Interviewer: The target is the YjeF N-terminal domain of the bifunctional NAD(P)H-hydrate repair enzyme Nnr from Methanospirillum hungatei JF-1: MRRIDQNAQALGISGLELMESAGTGLAMAARQYQPGKILILCGSGNNGGDGMVAARHLAGEADITVFWYDSGRQTDSTRTQLQRLLSCSVTSIPFRSRDDLIEHTRIFQDTDLIIDALLGTGGTGSVREPVRTCIEFANNAKAPILSADLPSPGIIPDRICAFHRAKTEGAHIYGIGIPLLAEI

The starting nanobody, numbered sequentially along its chain, is: QGQLVESGGGLVQPGGSLRLSCADAGSTSSSHAMAWYRQAPGKERELVARIKYSGKAEYADFVKGRFTISRDNAKSTLYLQMNSLKPEDTAMYYCARLTFDPDGLEDYWGQGTRVTVSA

A model of the two together, with the target as the first chain:
């Protein structure tokens, strides 16, 4: 059960361990708002998985809604986190289209904090529907936005929880990314 | 009726400054992102700046550095400080309360205030 299984599990576990560490830090950053209700916007990639881990850690401490993009192409790690939410006190709502967003405008209005775990890419790149409308709804909400790792393109963040390299700059930030791998 | 009321427009020389205000008197339950738009004669209405309820803002590329959007949530008032005004800034300026309609059909608009920048 050792070398080969550990190497394969270490690679798979390393991905889930990174995500667990990131989501834990994101939850710590969210707690600073002392929110009663949290809306977590999750994409289908690993940034969405980070948001789902945060939801699991915050379950029972706040009223959590995970609004997740059902692209049909979740990463394996993110699919795992979505399955783990089934045993948590968390409301989980998929969206696939702009109509789904329009149908759920109330969850954007009735939240105290929005966590942006949509794309995790910085900059001003073009974003496709329905994620583009999700970003616009987040920006139009009263609640502050806490972005996971990097703001999704088009998000106007109130705070960013960076996951890696931030501590090599001498700043201590929530949700430390792995210092790495790069150490080999 | 008349839920958003703009003021502070006028005639100003190039290089001058104006401060626009928008009173949001009609909403007691709404806490929205807000924006300033402008429309020059013969042109389409364009975004100038938008601001979240939190006070975080973004600007159109043409106004960065010259204009500052701000809001006072306790007074339900939106502001636009316009400095270094140019003739190209001549337009009607509209206050908007943005909604959860991605096509903007249900956004709320003021009647506008005129800004004229001329030598």
């Amino acid at each position: 059960m050792r070398r080969i299984d550990q190497n394969a599990q270490a690679l798979g576990i390393s991905g889930l361990e990174l995500m667990e560490s990131a989501g834990t830090g994101l939850a710590m950053a969210a707690r600073q708002y002392q929110p009663g209700k949290i809306l977590i916007l999750c994409g289908s990639g690993n940034n969405g998985g980070d948001g789902m881990v945060a939801a699991r850690h915050l379950a029972g401490e706040a009223d959590i809604t995970v609004f997740w993009y059902d692209s049909g192409r979740q990463t394996d790690s993110t699919r795992t986190q979505l399955q783990r939410l089934l045993s948590c006190s968390v409301t989980s709502i998929p969206f696939r289209s702009r109509d789904d967003l329009i149908e759920h405008t109330r969850i954007f209005q009735d939240t105290d904090l929005i966590i942006d775990a949509l794309l995790g890419t910085g900059g001003t790149g073009s974003v496709r529907e329905p994620v583009r409308t999700c970003i616009e709804f987040a920006n139009n909400a009263k609640a502050p936005i806490l972005s996971a790792d990097l703001p999704s393109p088009g998000i106007i963040p109130d705070r960013i929880c960076a996951f890696h390299r931030a501590k090599t700059e001498g700043a201590h930030i929530y949700g430390i990314g792995i210092p790495l791998l790069a150490e080999i | 009726q008349g839920q958003l009321v703009e003021s502070g427009g006028g005639l100003v020389q190039p290089g001058g400054s104006l401060r626009l205000s928008c009173a949001d008197a009609g909403s007691t339950s709404s806490s929205h992102a807000m924006a300033w738009y402008r429309q020059a004669p013969g042109k389409e209405r364009e975004l100038v700046a938008r601001i979240k309820y939190s006070g975080k803002a973004e600007y159109a590329d043409f106004v960065k550095g010259r204009f500052t959007i701000s809001r006072d949530n306790a007074k339900s008032t939106l502001y636009l400080q316009m400095n270094s005004l140019k003739p190209e800034d001549t337009a009607m300026y509209y206050c908007a309360r943005l909604t959860f309609d991605p096509d903007g059909l249900e956004d709320y608009w003021g009647q506008g205030t005129r800004v004229t920048v001329s030598a």

Designer: Every structure and outcome here is a computed prediction, untested by experiment.

Interviewer: The first step is H32S, in the binder's CDR1. Is this variant predicted to bind more strongly?

Designer: Yes, slightly, and it becomes the baseline. Histidine and serine both only graze the target's N140, so the contacts don't explain the gain.

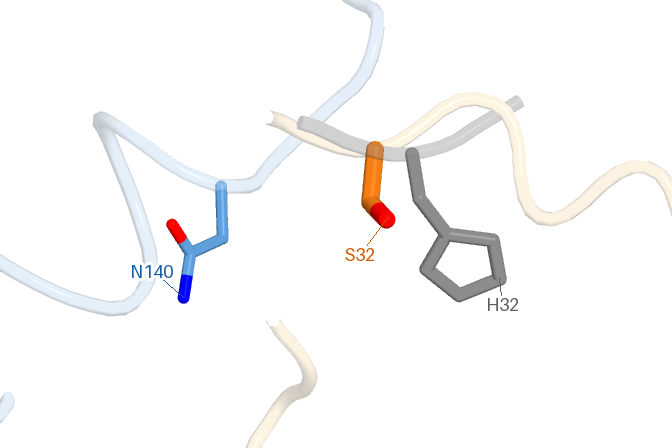
H32S beside target N140, with the old side chain in gray, the new one in orange and the target in blue. In every panel, a dashed line is a polar contact in that particular model; the text follows the consensus of the predictions, so the two can differ.

Interviewer: Would you label D103W, in CDR3, a gain, a loss or neutral?

Designer: A predicted loss. Aspartate forms a salt bridge with target R98, whereas tryptophan holds it through a backbone hydrogen bond. Losing the charge pair may be the cost, though hydrogen bonds to target N140 also rearrange.

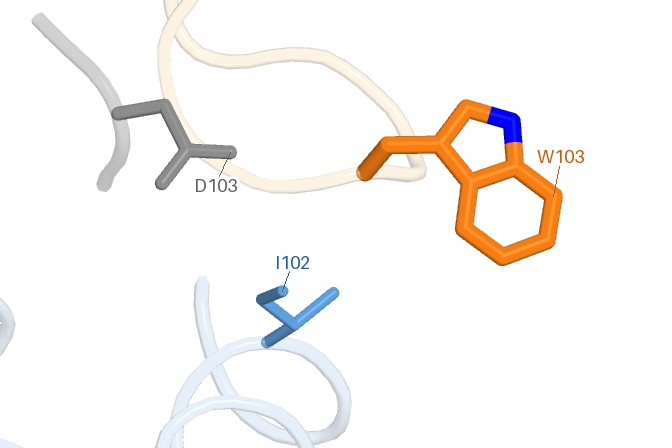
D103W near target I102, with the old binder laid onto the new pose.

Interviewer: Is P102H, next door, predicted to strengthen or weaken binding?

Designer: Neither; predicted binding stays about the same, so proline remains. It rests against target R98, I102, T133 and F137, while histidine only brushes I102. New hydrogen bonds from CDR1 to target N140 and K142 may compensate.

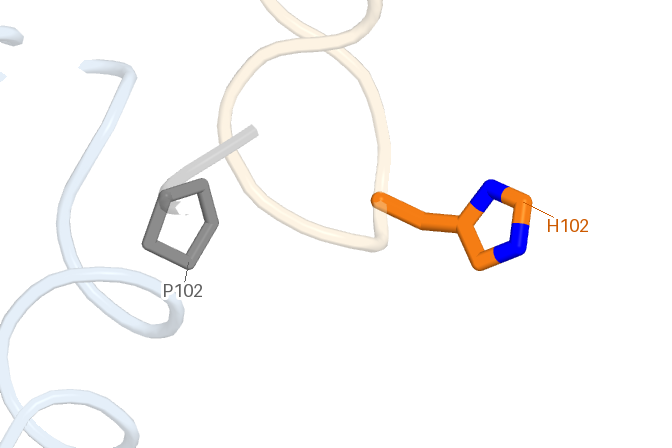
P102H, with the old binder laid onto the new pose.

Interviewer: After the K52V mutation in CDR2, does binding go down?

Designer: Yes, predicted binding falls sharply. Lysine forms a salt bridge with target D158, lies against I156 and hydrogen-bonds to its backbone. Valine's short, uncharged side chain can make neither polar interaction, which may be why no reliable bound arrangement emerges.

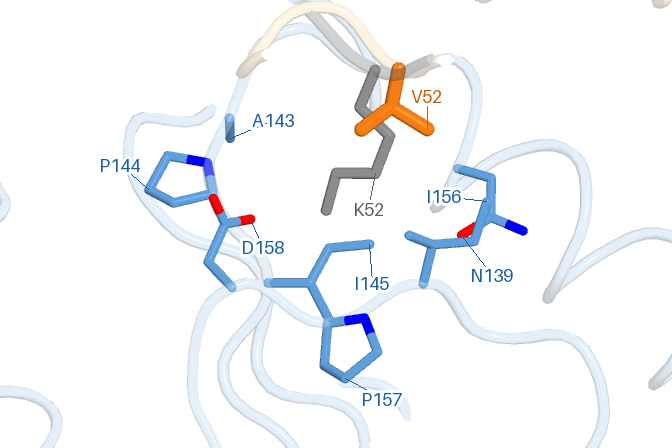
K52V among target residues including N139, I156 and D158.

Interviewer: Weaker or stronger: the binder with S31T, in CDR1?

Designer: Neither, as modelled, and serine stays. Both residues lean on target K142, so the extra methyl seems tolerated. Elsewhere, a backbone hydrogen bond to target N140 passes from binder T99 to A33.

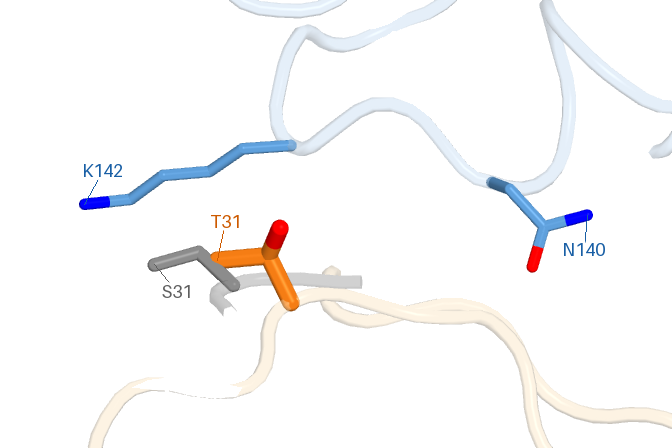
S31T with target N140 and K142.

Interviewer: True or false: K52M weakens binding.

Designer: True, it is predicted to become far weaker, with no dependable placement on the target. Methionine approaches lysine's length and flexibility but lacks its charged tip, suggesting that reach alone is insufficient.

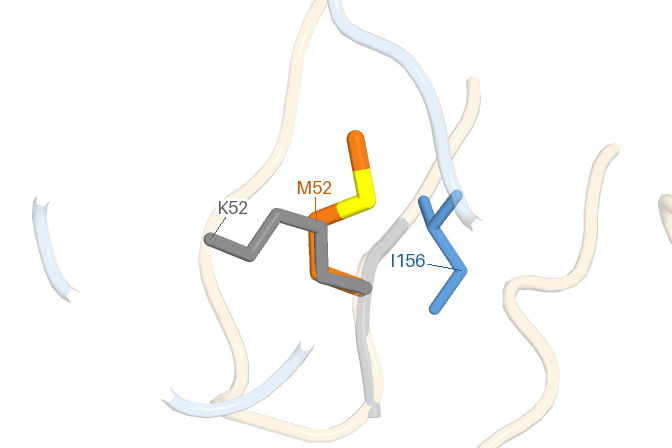
K52M near target I156, with the old binder laid onto the new pose.

Interviewer: Does K56L, also in CDR2, make a stronger binder?

Designer: No, it is predicted to be weaker. Leucine sits against target D158 just as lysine does. A hydrophobic side chain is plausibly a poorer neighbour for that carboxylate.

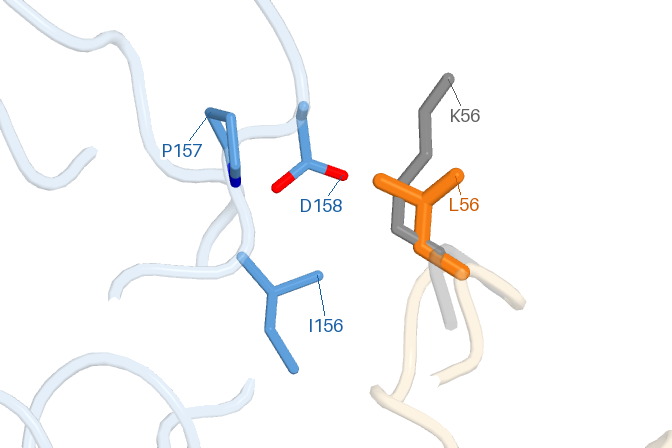
K56L with target I156, P157 and D158.

Interviewer: Gain, loss or neutral for P102Q?

Designer: Neutral in the prediction, so the baseline stands. Like histidine, glutamine gives up proline's contacts and just skims target I102. Binder D103 also loses its salt bridge, while the backbones of binder A33 and L98 gain hydrogen bonds to target N140. That bridge may therefore be dispensable when other contacts adjust.

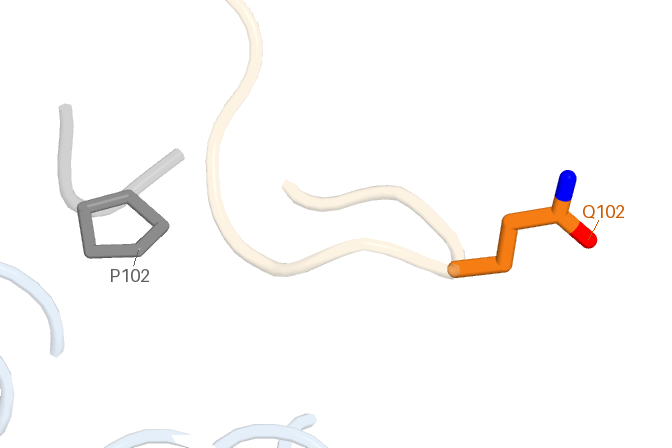
P102Q, with the old binder laid onto the new pose.

Interviewer: Is K56S expected to strengthen or weaken binding?

Designer: Neither; expected binding is about level, and lysine stays. Serine hydrogen-bonds to target D158, although binder R50 loses its salt bridge to target E136. A small polar group apparently serves here without a positive charge.

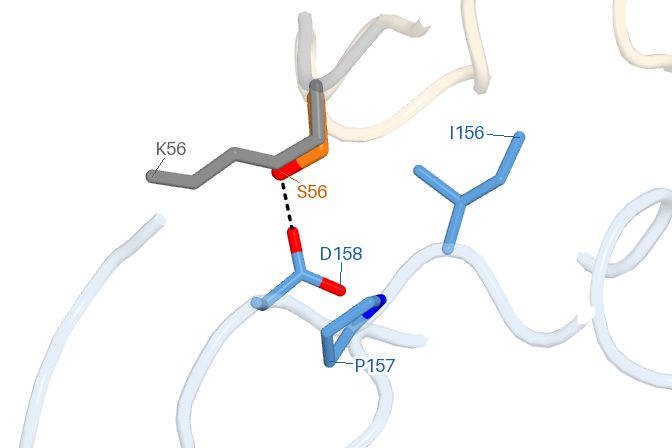
K56S with target I156, P157 and D158.

Interviewer: Does binding go down with K52N?

Designer: Yes, the predicted drop is large, and the binder finds no convincing pose. Asparagine can donate hydrogen bonds but is short and neutral, so polarity alone seems unable to replace lysine's links to target I156 and D158.

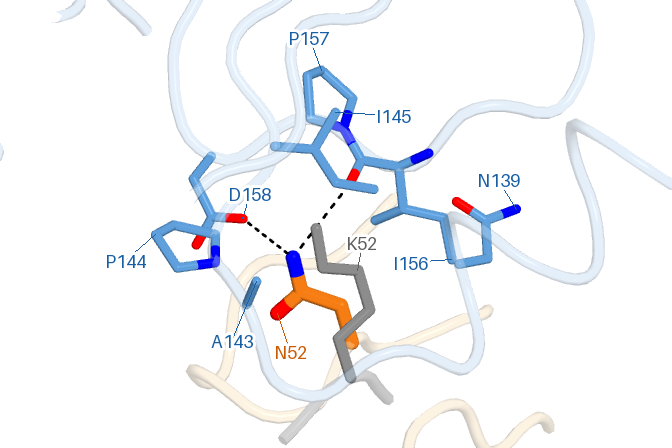
K52N among target residues including N139, I156 and D158.

Interviewer: Weaker or stronger with K56W?

Designer: Weaker, by prediction. Tryptophan keeps the contact with target D158, but, as with leucine, a largely nonpolar surface probably suits that acid less well than lysine or serine does.

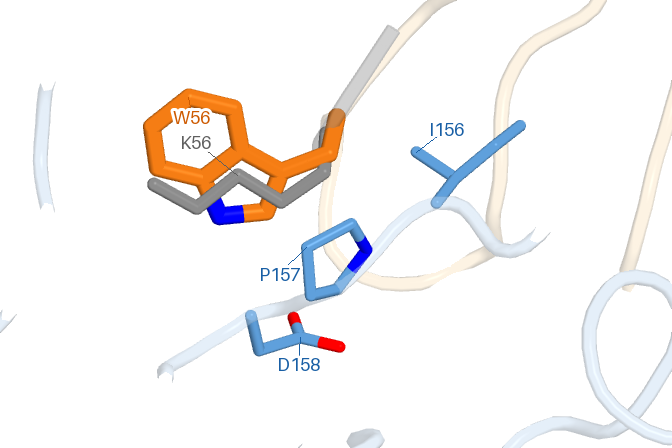
K56W with target I156, P157 and D158.

Interviewer: True or false: L98W, in CDR3, weakens binding.

Designer: False, predicted binding is stronger, and L98W joins H32S in the baseline. Both leucine and tryptophan have only glancing contact with target N140, so the benefit may be indirect. Binder A33 gains a backbone hydrogen bond to N140 as binder T99 loses one, and binder K52 and L105 settle against target N139 and E136, respectively. Similar shifts occur in neutral variants, so they are an incomplete explanation.

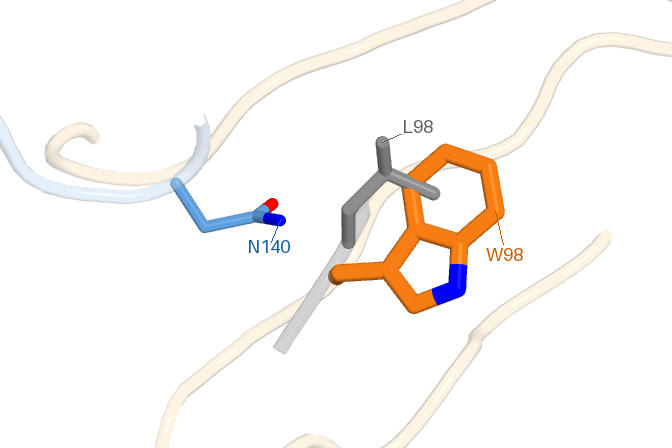
L98W beside target N140.

Interviewer: On that baseline, is the K56R variant a stronger binder?

Designer: No, it is computed to be far weaker. Where lysine simply rests against target D158, arginine adds a salt bridge, a hydrogen bond to its backbone and contact with target I184. But binder A33 loses its hydrogen bond to target N140, and binder L105 leaves target E136 and F137. Accommodating arginine may unsettle the wider interface, although CDR1 gains other hydrogen bonds and the contacts don't explain so large a drop.

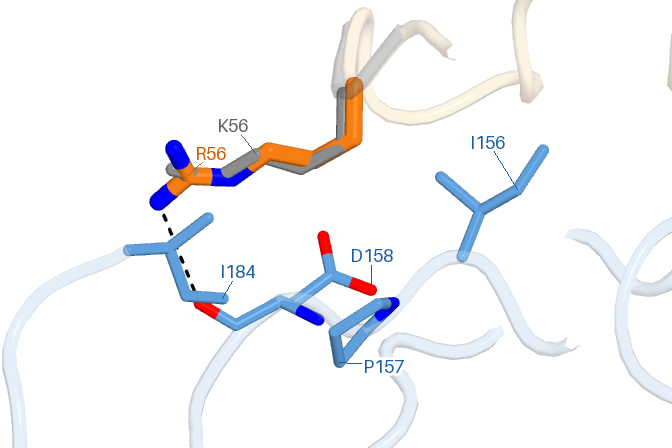
K56R with target I156, P157, D158 and I184.

Interviewer: How would you label A33L, in CDR1: gain, loss or neutral?

Designer: A slight predicted gain, and it enters the baseline. Leucine preserves alanine's contact and backbone hydrogen bond with target N140, while binder R50 gains a hydrogen bond to the backbone of target G154. The larger side chain may seat this region a little more snugly.

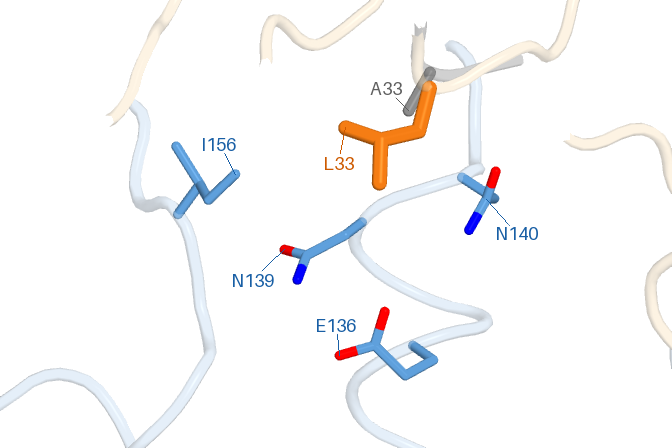
A33L with target E136, N139, N140 and I156.

Interviewer: Is A57Y, in CDR2, predicted to strengthen or weaken binding?

Designer: Neither; predicted binding hardly moves, so alanine stays. Either residue makes only marginal contact with target I156, and the ring adds no new interaction.

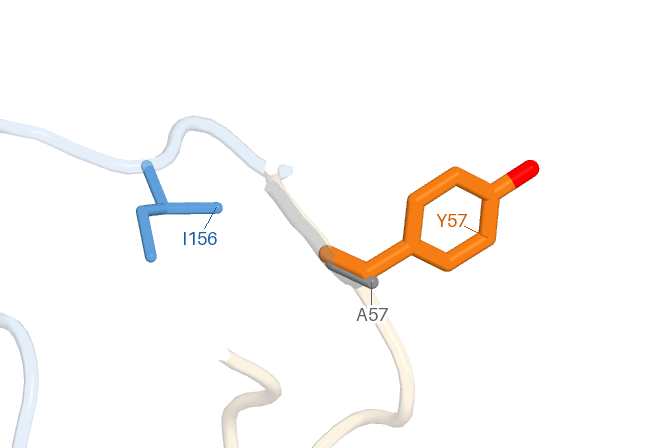
A57Y beside target I156.

Interviewer: After Y53D, in the same loop, does binding go down?

Designer: Yes, modelled binding declines. Tyrosine lies against target K142, which aspartate scarcely reaches. Despite the opposite charges, no salt bridge forms, and the ring's broad surface probably suits the long lysine side chain better.

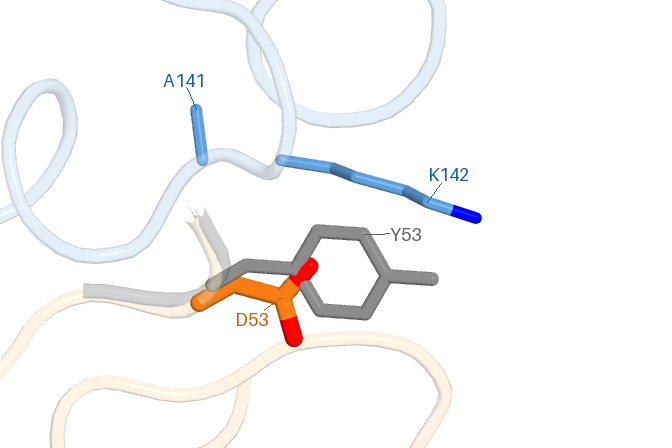
Y53D with target A141 and K142.

Interviewer: Weaker or stronger: the binder with F100S, in CDR3?

Designer: It is predicted to be weaker. Phenylalanine covers a helical patch formed by target T105, F108, Q109, F137 and N140. Serine only grazes Q109 and N140, presumably leaving the target's aromatic residues less buried.

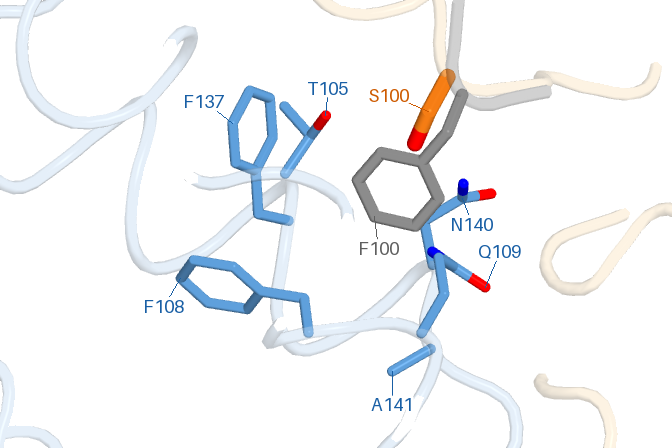
F100S with target T105, F108, Q109, F137, N140 and A141.

Interviewer: True or false: G104E, also in CDR3, weakens binding.

Designer: True, according to the prediction. Glycine sits at the fringe of target I102, T105 and F137, while glutamate finds no lasting partner. Binder R50 also lets go of target G154 and I156, and binder L105 of target E136. The loop may need glycine's small size or flexibility.

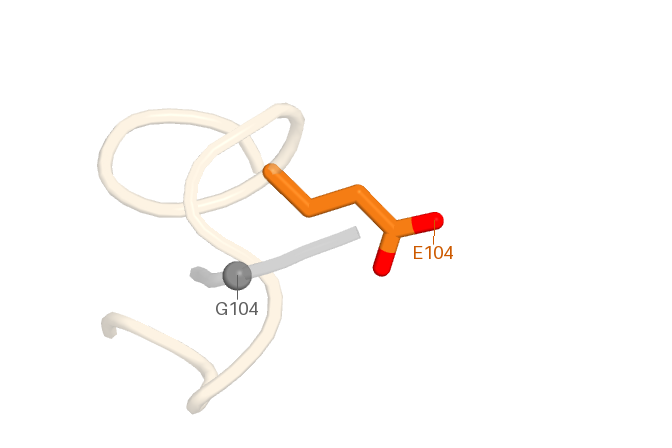
G104E, with the old binder laid onto the new pose.

Interviewer: Is the K52W variant a stronger binder?

Designer: No, it is predicted to be far weaker, with no trustworthy bound pose. In this baseline, lysine touches target N139 as well as holding I156 and D158. Tryptophan, like valine, methionine and asparagine, lacks the long, positively charged arm this site appears to require.

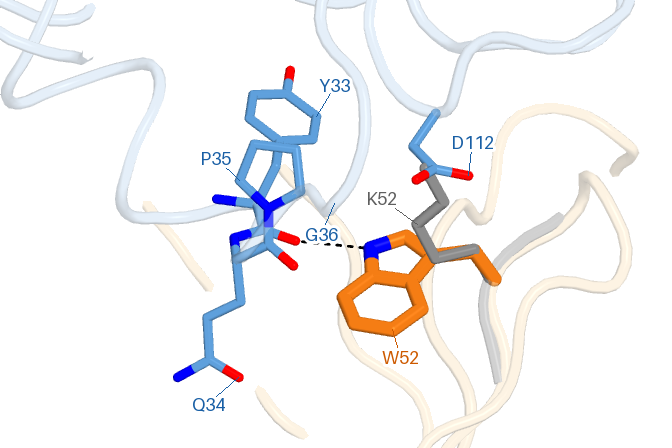
K52W with target Y33, Q34, P35, G36 and D112, with the old binder laid onto the new pose.

Interviewer: Which design ranks best overall?

Designer: The one carrying H32S, A33L and L98W. It is predicted to bind far better than the start, and its interface is modelled with confidence.

Its sequence is: QGQLVESGGGLVQPGGSLRLSCADAGSTSSSSLMAWYRQAPGKERELVARIKYSGKAEYADFVKGRFTISRDNAKSTLYLQMNSLKPEDTAMYYCARWTFDPDGLEDYWGQGTRVTVSA

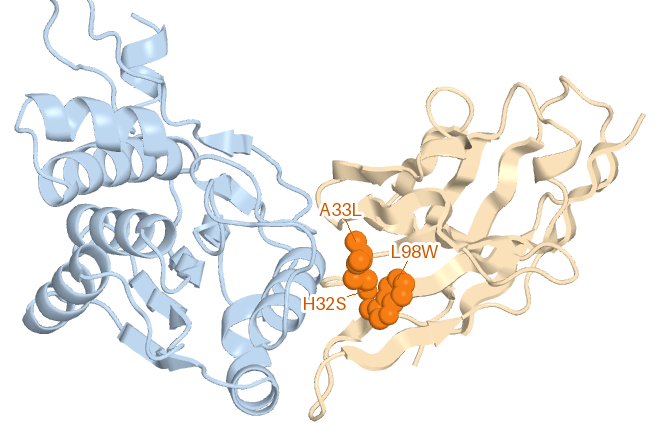
The final complex, with the target in pale blue, the binder in pale orange and the side chains from H32S, A33L and L98W as orange spheres.

Interviewer: What does this target want from a binder?

Designer: Above all, the predictions favor lysine at binder position 52, pairing with target D158 and the backbone of I156. Around it, binder S54 hydrogen-bonds to D158 and binder R50 bridges to target E136, though neither is varied here. They also favor aromatic rings at binder 53, against target K142, and at binder 100, on the helical patch around target F108 and F137, with binder L105 alongside.

Near target N140, the preferred binder residues are serine at 32, leucine at 33 and tryptophan at 98. Binder positions 31, 57 and 102 tolerate the substitutions tried, and 56 accepts lysine or serine. The predictions argue against leucine, tryptophan or arginine at 56, tryptophan at 103, glutamate at 104, trading the rings at 53 or 100 for small polar groups, and giving up K52.